# A minibinder against a streptococcal thiamine pyrophosphate-binding protein

A tyrosine in a surface loop was the landmark of this site on a thiamine pyrophosphate-binding protein from Streptococcus. It offered a ring to pack against, a hydroxyl and a stretch of polar backbone, beside a largely hydrophobic helix face and neighbouring strands.

Target sequence: MKSKDLISSLKLNGVTRFFGVPDTFLYPITSQLANDELIIVPNEGNAVSMAFGYSITTSRMPVIFLQNSGLGNILDPVQSLVGQAVYNHPMLYIIGFRGGTDDAPQHSECGKVTKKLLEISQFDIYEKDYFTNALDTDIRRIIDNIKKKNKSAASLVDKEFFSDIVNIKNYQISDYNDIL

Starting minibinder, 65 residues: MSEIVRNLRRVLRERGKDPSDEAVARLLEETGVEPVDDDEILLTPENRRPGGAPTPVASARVRLD

In silico complex, binder last:
């Protein structure tokens, strides 16, 4: 999919604030957000806590973004702050995903551990094959499922998730370096 | 300000919690939320560790739509 279309569909569904730690697979999203829409934090757990505070004051759905290597840093607030036995506030996560389906065999176990951790933590997992040309409807369905199922949603973004950024970034870098 | 408090009370009620002023104040403290005015909040998450003093890690001003 194109990264600008995902951003537009998120905003159409009322998702306008993004809290997290930068990741190269998520650069297509973070590079196109306005300064007041993107909140960079030093720790992924802070992103969860700040997104929760935003969400409960506004009744809006934020995005929490991180690389899958940072999942260990969200476990505390996911369980002890927004967990079902505490404030029960499932939210939308976008996770830069190493160890996806096209990775080398030694990385596939990292991807399996990531998915198992998300499942144990009461997340529904969405991958690139979930998304269609009706992206606005797909995003609405994910957000509605968060409420209906009382589960957080994790969208896994691997290196091939965005067609426009892999090609545009590599093209822009190559063209810029070739010119200079 | 009153809209923010109404939203916090709604969150507490929906979770089966008492929507008292004390519970609202506790929720604000636990989240690090400070209402600045009617359309802006300051988010300052605390780094809570057993036996350690809370340490603010980062603050963000967020304008409300």
């Amino acid at each position: 999919m194109k990264s600008k279309d995902l951003i537009s569909s998120l905003k159409l569904n009322g998702v306008t604030r993004f809290f997290g730690v930068p990741d190269t697979f998520l650069y297509p999203i973070t590079s196109q957000l306005a300064n007041d829409e993107l909140i960079i934090v030093p720790n992924e757990g802070n992103a969860v806590s700040m997104a929760f505070g935003y969400s409960i004051t506004t009744s809006r759905m934020p995005v929490i973004f991180l690389q899958n290597s940072g999942l260990g840093n969200i476990l505390d607030p996911v369980q002890s702050l927004v967990g079902q036995a505490v404030y029960n506030h499932p939210m939308l996560y976008i996770i830069g995903f190493r160890g996806g389906t096209d990775d080398a065999p030694q990385h596939s176990e990292c991807g399996k551990v990531t998915k198992k951790l998300l499942e144990i933590s009461q997340f529904d997992i969405y991958e690139k094959d979930y998304f269609t040309n009706a992206l606005d409807t797909d995003i609405r369905r994910i957000i509605d499922n968060i409420k209906k199922k009382n589960k957080s949603a994790a969208s896994l973004v691997d290196k091939e998730f965005f067609s426009d950024i892999v090609n545009i970034k590599n093209y822009q870098i190559s063209d810029y370096n070739d010119i200079l | 300000m009153s809209e923010i408090v109404r939203n916090l009370r709604r969150v507490l009620r929906e979770r089966g919690k008492d929507p008292s002023d004390e519970a609202v104040a506790r929720l604000l403290e636990e989240t690090g939320v400070e209402p600045v005015d009617d359309d802006e909040i300051l988010l300052t998450p605390e780094n809570r560790r057993p036996g350690g003093a809370p340490t603010p890690v980062a603050s963000a001003r967020v304008r409300l739509d």

Nothing here was measured: the structures were predicted, and every effect on binding was a computational judgement of the modelled interface.

At the outset, the binder's two helices lay against target F52, I56 and T57 and reached the loop tyrosine, Y87. Its strands covered target M50 and G53 and ran out to R17. Each variant was made from the best design so far, called the baseline, and all mutations were in the binder.

## R15V/L43W/V62I

This variant was expected to be a far weaker binder. In the baseline, binder R15, on the first helix, hydrogen-bonded to the target's Y87 loop. Among the binder's strands, L43 sat on target F19, M50 and G53, and V62 on target R17 and Y54. The variant could not be placed reliably. Lost hydrogen bonds or an oversized tryptophan were both plausible causes, but could not be separated.

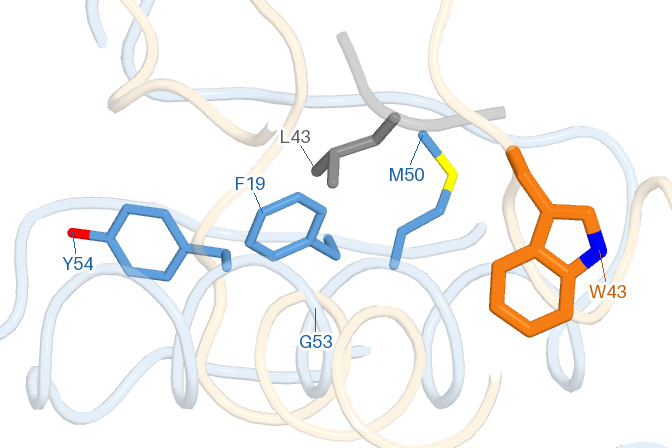
L43W laid onto the earlier pose near target F19, M50, G53 and Y54, with the old side chain gray, the new one orange and target residues blue. Throughout, dashed lines are the polar contacts of just the one model drawn; the text follows the consensus of the predictions, so the two can differ.

## R15E

Computed binding fell sharply with R15E. The arginine had lain against target Y87 and hydrogen-bonded to H89 and the backbone of Y87 and N88, whereas glutamate gave no dependable binding mode. A carboxylate cannot donate hydrogen bonds to backbone carbonyls, so the loop probably lost a partner it needed.

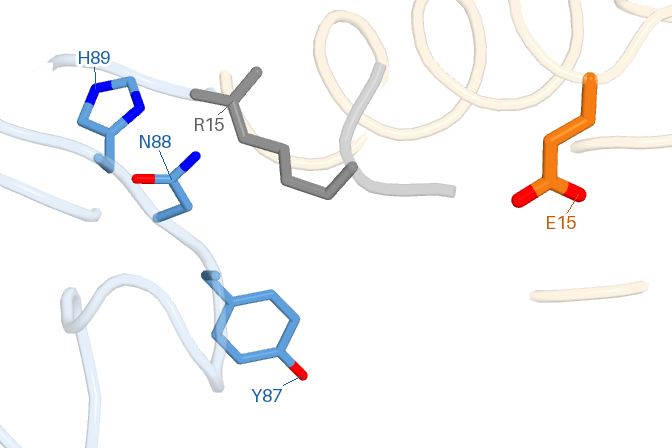
R15E laid onto the earlier pose, beside target Y87, N88 and H89.

## L43S

L43S was predicted to impair binding severely. Leucine had reached from the second strand to target F19, M50 and G53, and without it the binder's position became uncertain. A small, polar serine presumably left this hydrophobic patch poorly covered.

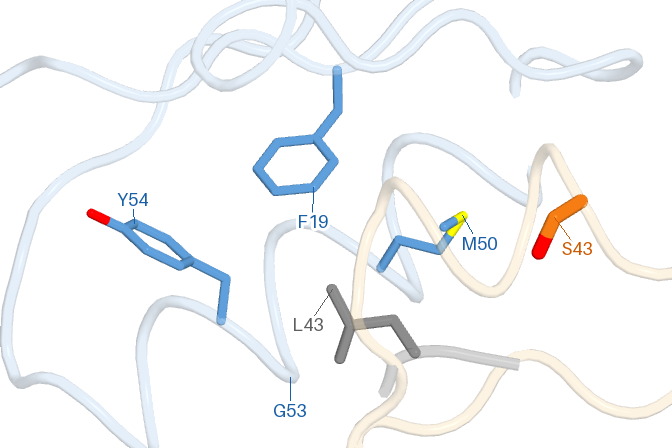
L43S laid onto the earlier pose, with target F19, M50, G53 and Y54.

## L27A

With L27A, computed binding stayed about level, and the baseline stood. From the second helix, leucine had touched target F52, I56 and Y87, while alanine reached only Y87. New contacts, from binder L12 to target Y87 and from binder I41 and L43 to target Y54, may have made up the difference.

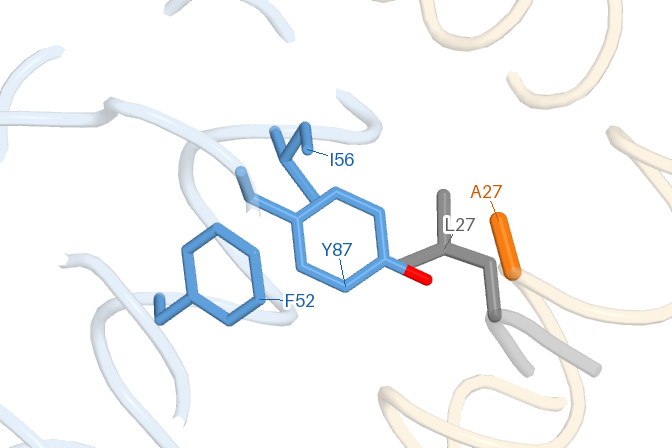
L27A beside target F52, I56 and Y87.

## L12K/E30D/V33L

The calculation strongly disfavored L12K/E30D/V33L. Binder L12 had only grazed target Y87, binder E30 had hydrogen-bonded to it, and binder V33 had rested on target G53 and T57. No trustworthy complex emerged. Aspartate may have fallen short of the tyrosine, or leucine fitted poorly against the helix, though the lysine could also have contributed.

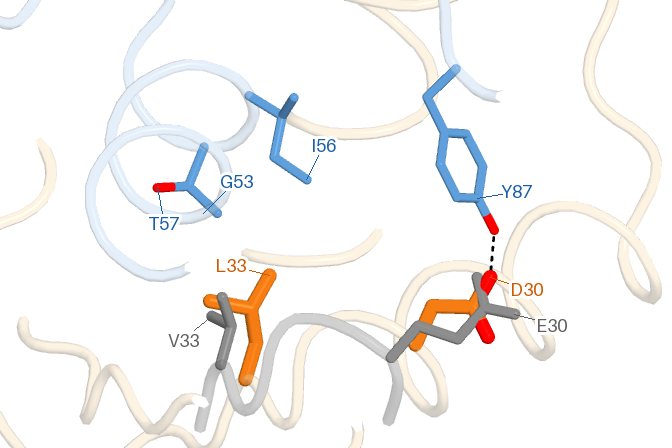
V33L and E30D with target G53, I56, T57 and Y87.

## I4V/L8Q/R15M

Together, these first-helix mutations were expected to hurt badly. Binder I4 and L8 had covered target T57 and I56, respectively, and the variant had no reliable placement. It shortened one hydrophobic side chain, made another polar and removed the hydrogen-bond donors that R15 had offered the target loop. Any of these could have mattered.

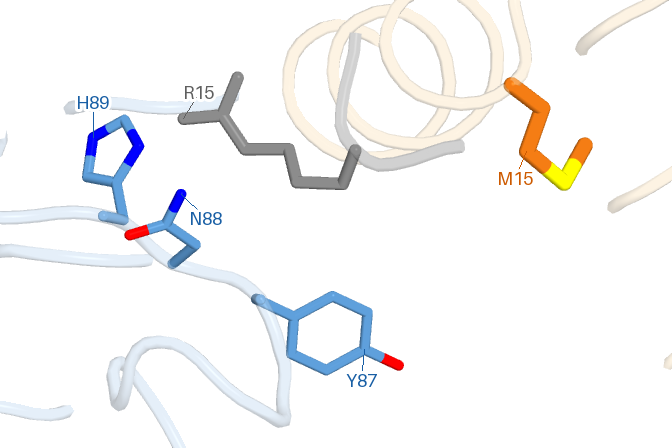
R15M laid onto the earlier pose, near target Y87, N88 and H89.

## P45R

P45R made little difference to predicted binding and was not kept. Arginine met the same target residues as this second-strand proline had: N46, S49 and M50. It formed no salt bridge, so the position seemed to tolerate a long, charged side chain without rewarding it.

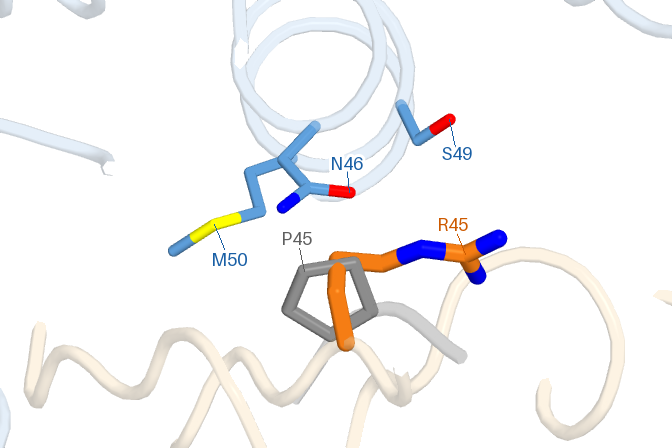
P45R against target N46, S49 and M50.

## E30S

Computed binding went down with E30S. Glutamate had extended from the second helix to lie against target Y87 and hydrogen-bond to it, while the serine variant could not be positioned with confidence. Serine was probably too short to do the same job, which suggested that polarity alone was not enough here.

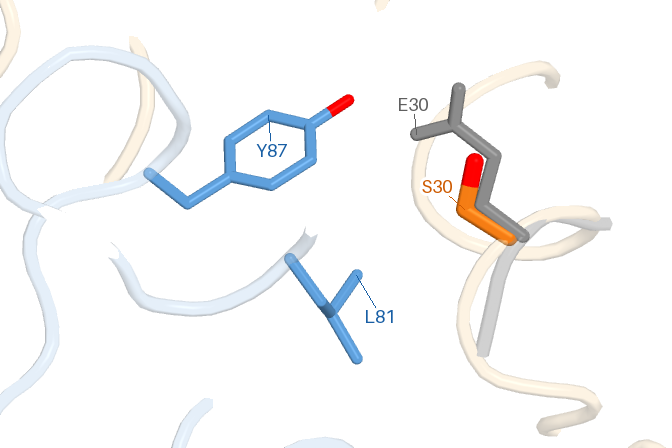
E30S with target L81 and Y87.

## V11K/T31S/E46Y

V11K/T31S/E46Y was predicted to improve binding and became the baseline. On the first helix, V11 had touched only target I56. Lysine kept that contact, lay along target Y87 and H89, and hydrogen-bonded to H89 and the backbone of Y87 and N88. Binder R15 moved some of its bonding to the backbone of target Q84 and V86.

Binder S31 kept target F52 but gave up G53, and binder Y46 merely brushed target S49, where glutamate had made no steady contact. Lysine, with a hydrocarbon stem for packing and an amine for the loop, looked the likeliest contributor, although this variant could not establish that.

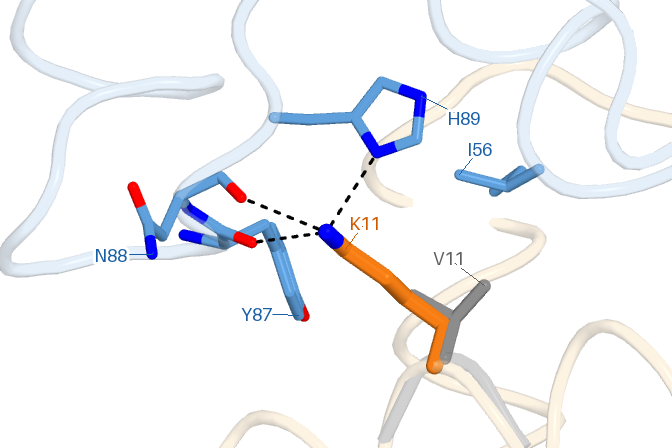
V11K among target I56, Y87, N88 and H89.

## S31L/R63P/D65N

This combination was expected to be a weaker binder than the new baseline. Binder L31 added target I56 to its contact with F52, but binder L27 lost both, and binder E30 lost its hydrogen bond to target Y87. At the binder's tail, P63 retained the backbone hydrogen bond to target R17 and N65 gained one. The larger residue at 31 may have displaced its neighbours, but the tail mutations could not be excluded.

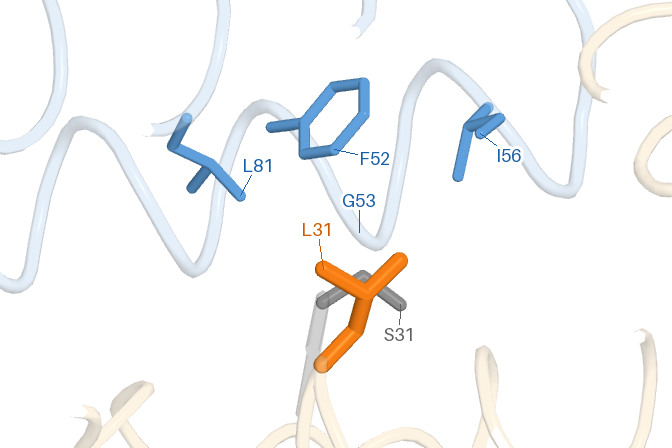
S31L beside target F52, G53, I56 and L81.

## P56L

The calculation was essentially indifferent to P56L, so proline stayed. Neither side chain at this third-strand position held a steady contact with the target in this comparison, which fitted the lack of effect.

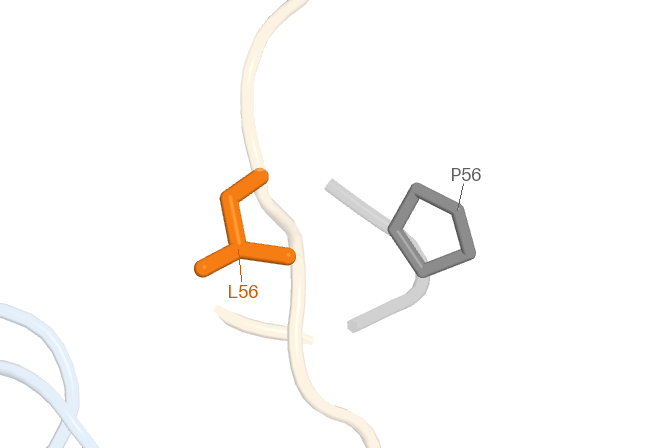
P56L with the old binder laid onto the new pose and no target residue near enough to draw.

## P45A

Computed binding went up with P45A, and it was carried forward. Alanine touched target N46 and M50 just as proline had, but the binder shifted. Binder K11 gained a hydrogen bond to target S59, and binder L12 and R15 made new contacts with target Y87, while binder I4 and N7 lost their packing on target T57. The local contacts did not explain the gain; removing proline's constraint may have let the strand settle differently.

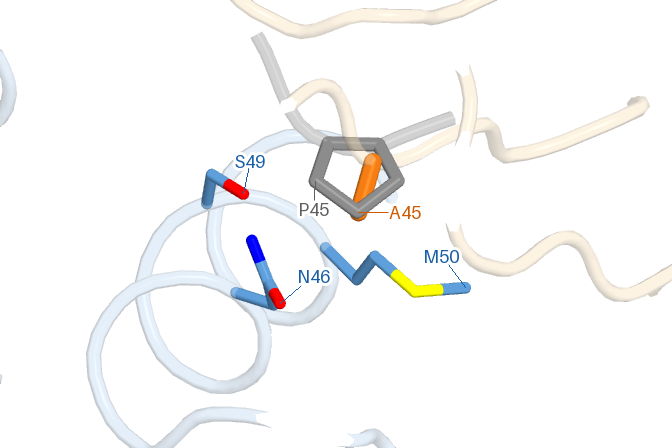
P45A near target N46, S49 and M50.

## R15V

On its own, R15V was favored by the calculation and joined the baseline. Arginine's hydrogen bonds to target Y87, N88 and H89 gave way to simple packing of valine on Y87. Binder K11 picked up a hydrogen bond to the Y87 backbone, and binder I4 and N7 returned to target T57.

The same mutation had been part of the strongly disfavored R15V/L43W/V62I, but that variant, like those carrying R15E and R15M, lacked K11. Once lysine could serve the loop, arginine was probably redundant, or even a competitor.

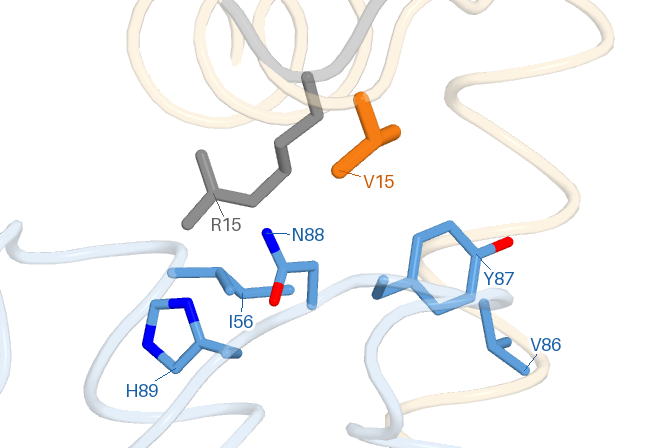
R15V with target I56, V86, Y87, N88 and H89.

## A58E/S59N/R63V

A large loss of binding was predicted for these third-strand mutations. Binder E58 kept alanine's contact with target P42 and added M50. Binder N59 still grazed target M50 but no longer D178, and binder V63 preserved the backbone hydrogen bond to target R17. Such modest changes did not readily explain the drop, though a carboxylate against nonpolar proline and methionine may have been costly.

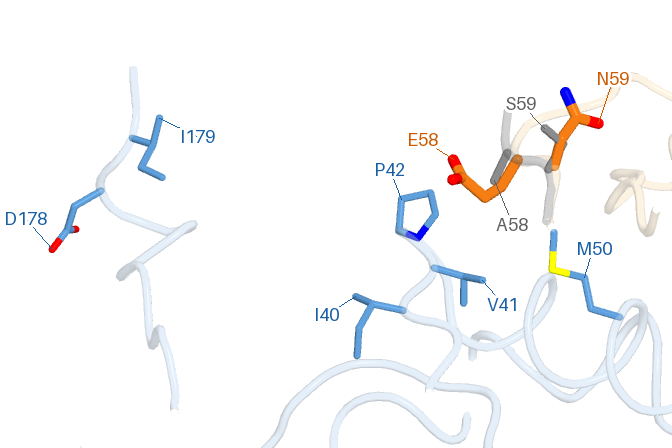
A58E and S59N near target I40, V41, P42, M50, D178 and I179.

## A60L

A60L was expected to hurt. Leucine reached target F19 in addition to I39, but further along the third strand, binder V62 lost its packing on target R17 and binder R63 its backbone hydrogen bond to that residue. The extra bulk seemed to lever the strand away from the target.

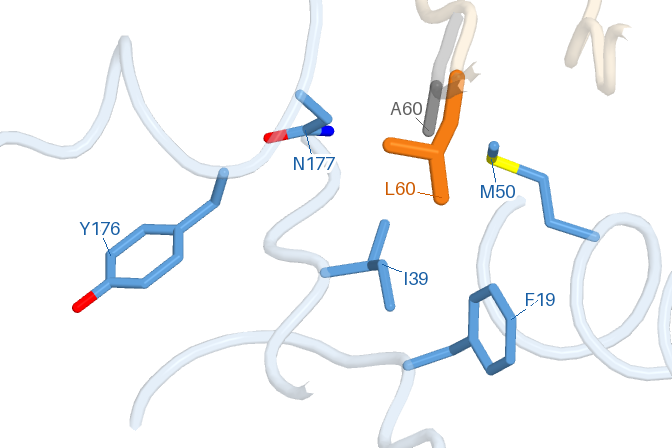
A60L among target F19, I39, M50, Y176 and N177.

## S59A

Predicted binding was about the same with S59A, which was not adopted. Serine had made only glancing contact with target M50 and D178, and alanine still skimmed M50. The hydroxyl apparently contributed little.

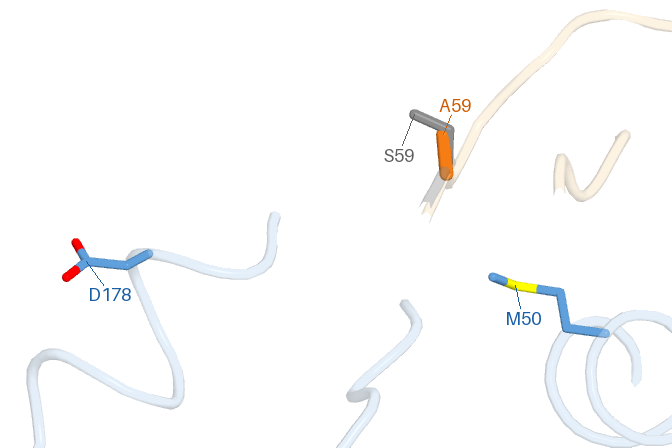
S59A beside target M50 and D178.

## K11V

Restoring the original valine with K11V sent computed binding steeply down. Lysine's hydrogen bonds to target Y87, N88 and H89 disappeared, and the binder shifted so that valine met target F52 and A85. Binder V15 left target Y87, and binder N7 left target T57. With R15 already gone, this supported the inference that the loop needed a long hydrogen-bond donor from the first helix.

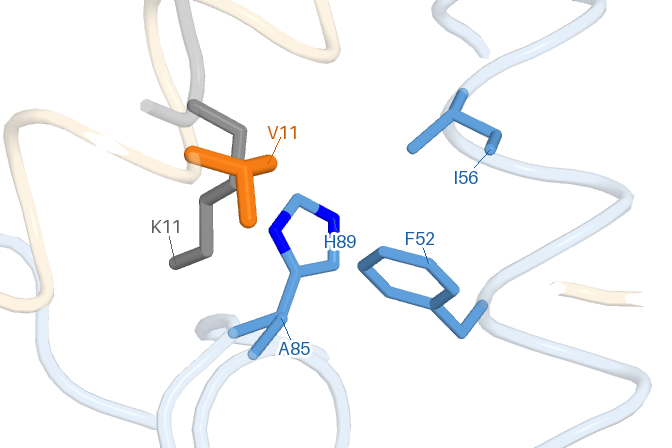
K11V with the old binder laid onto the new pose, near target F52, I56, A85 and H89.

## V33L

V33L was predicted to impair binding. Valine, on the first strand, had sat against target G53 and T57, whereas the larger leucine only skimmed these and I56. The compact, beta-branched shape probably fitted this helix face better, which may also have mattered in L12K/E30D/V33L.

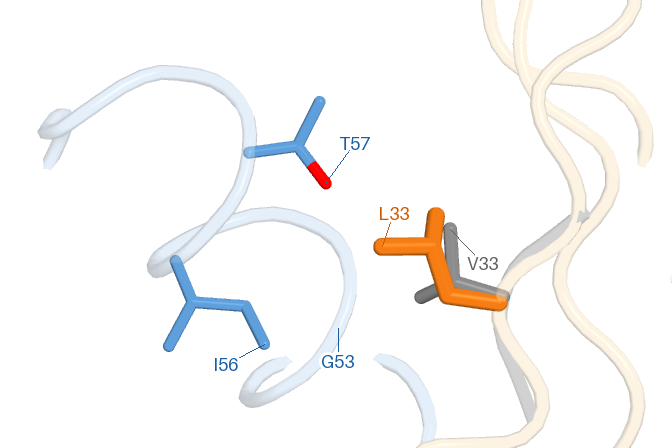
V33L against target G53, I56 and T57.

## The final design

The best design carried V11K/R15V/T31S/P45A/E46Y. It was expected to be a far stronger binder than the start, and its interface was modelled with confidence.

Final sequence: MSEIVRNLRRKLREVGKDPSDEAVARLLEESGVEPVDDDEILLTAYNRRPGGAPTPVASARVRLD

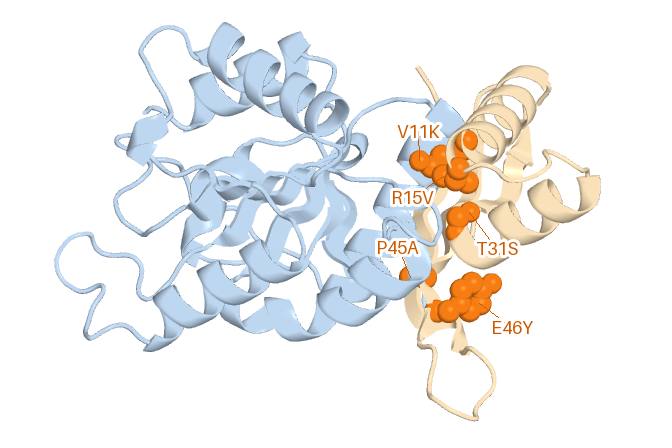
The whole final complex, with the target pale blue, the binder pale orange and side chains that differ from the start as orange spheres.

## What this target wanted

Above all, the predictions favored a long, positively charged hydrogen-bond donor aimed at target H89 and the backbone of Y87 and N88. Binder R15 first filled that role, but the preferred arrangement was K11, with V15 resting on the tyrosine. Every variant lacking both K11 and R15 was strongly disfavored. Target Y87 also appeared to need the reach of glutamate at binder position 30.

Along the target helix, the calculation favored well-fitted hydrophobic side chains on the binder: leucine at 43 over target F19, M50, G53 and Y54, valine at 33 against target G53 and T57, and alanine at 45. Alanine at binder position 60 seemed to leave room for the backbone hydrogen bond to target R17. Binder positions 27, 56 and 59 tolerated the substitutions tried.

The predictions argued against a small polar residue at 43, a short one at 30, and extra bulk at 33 or 60. Bulk at 31 or 43 and a negative charge at 58 were also suspect, although these were seen only alongside other mutations.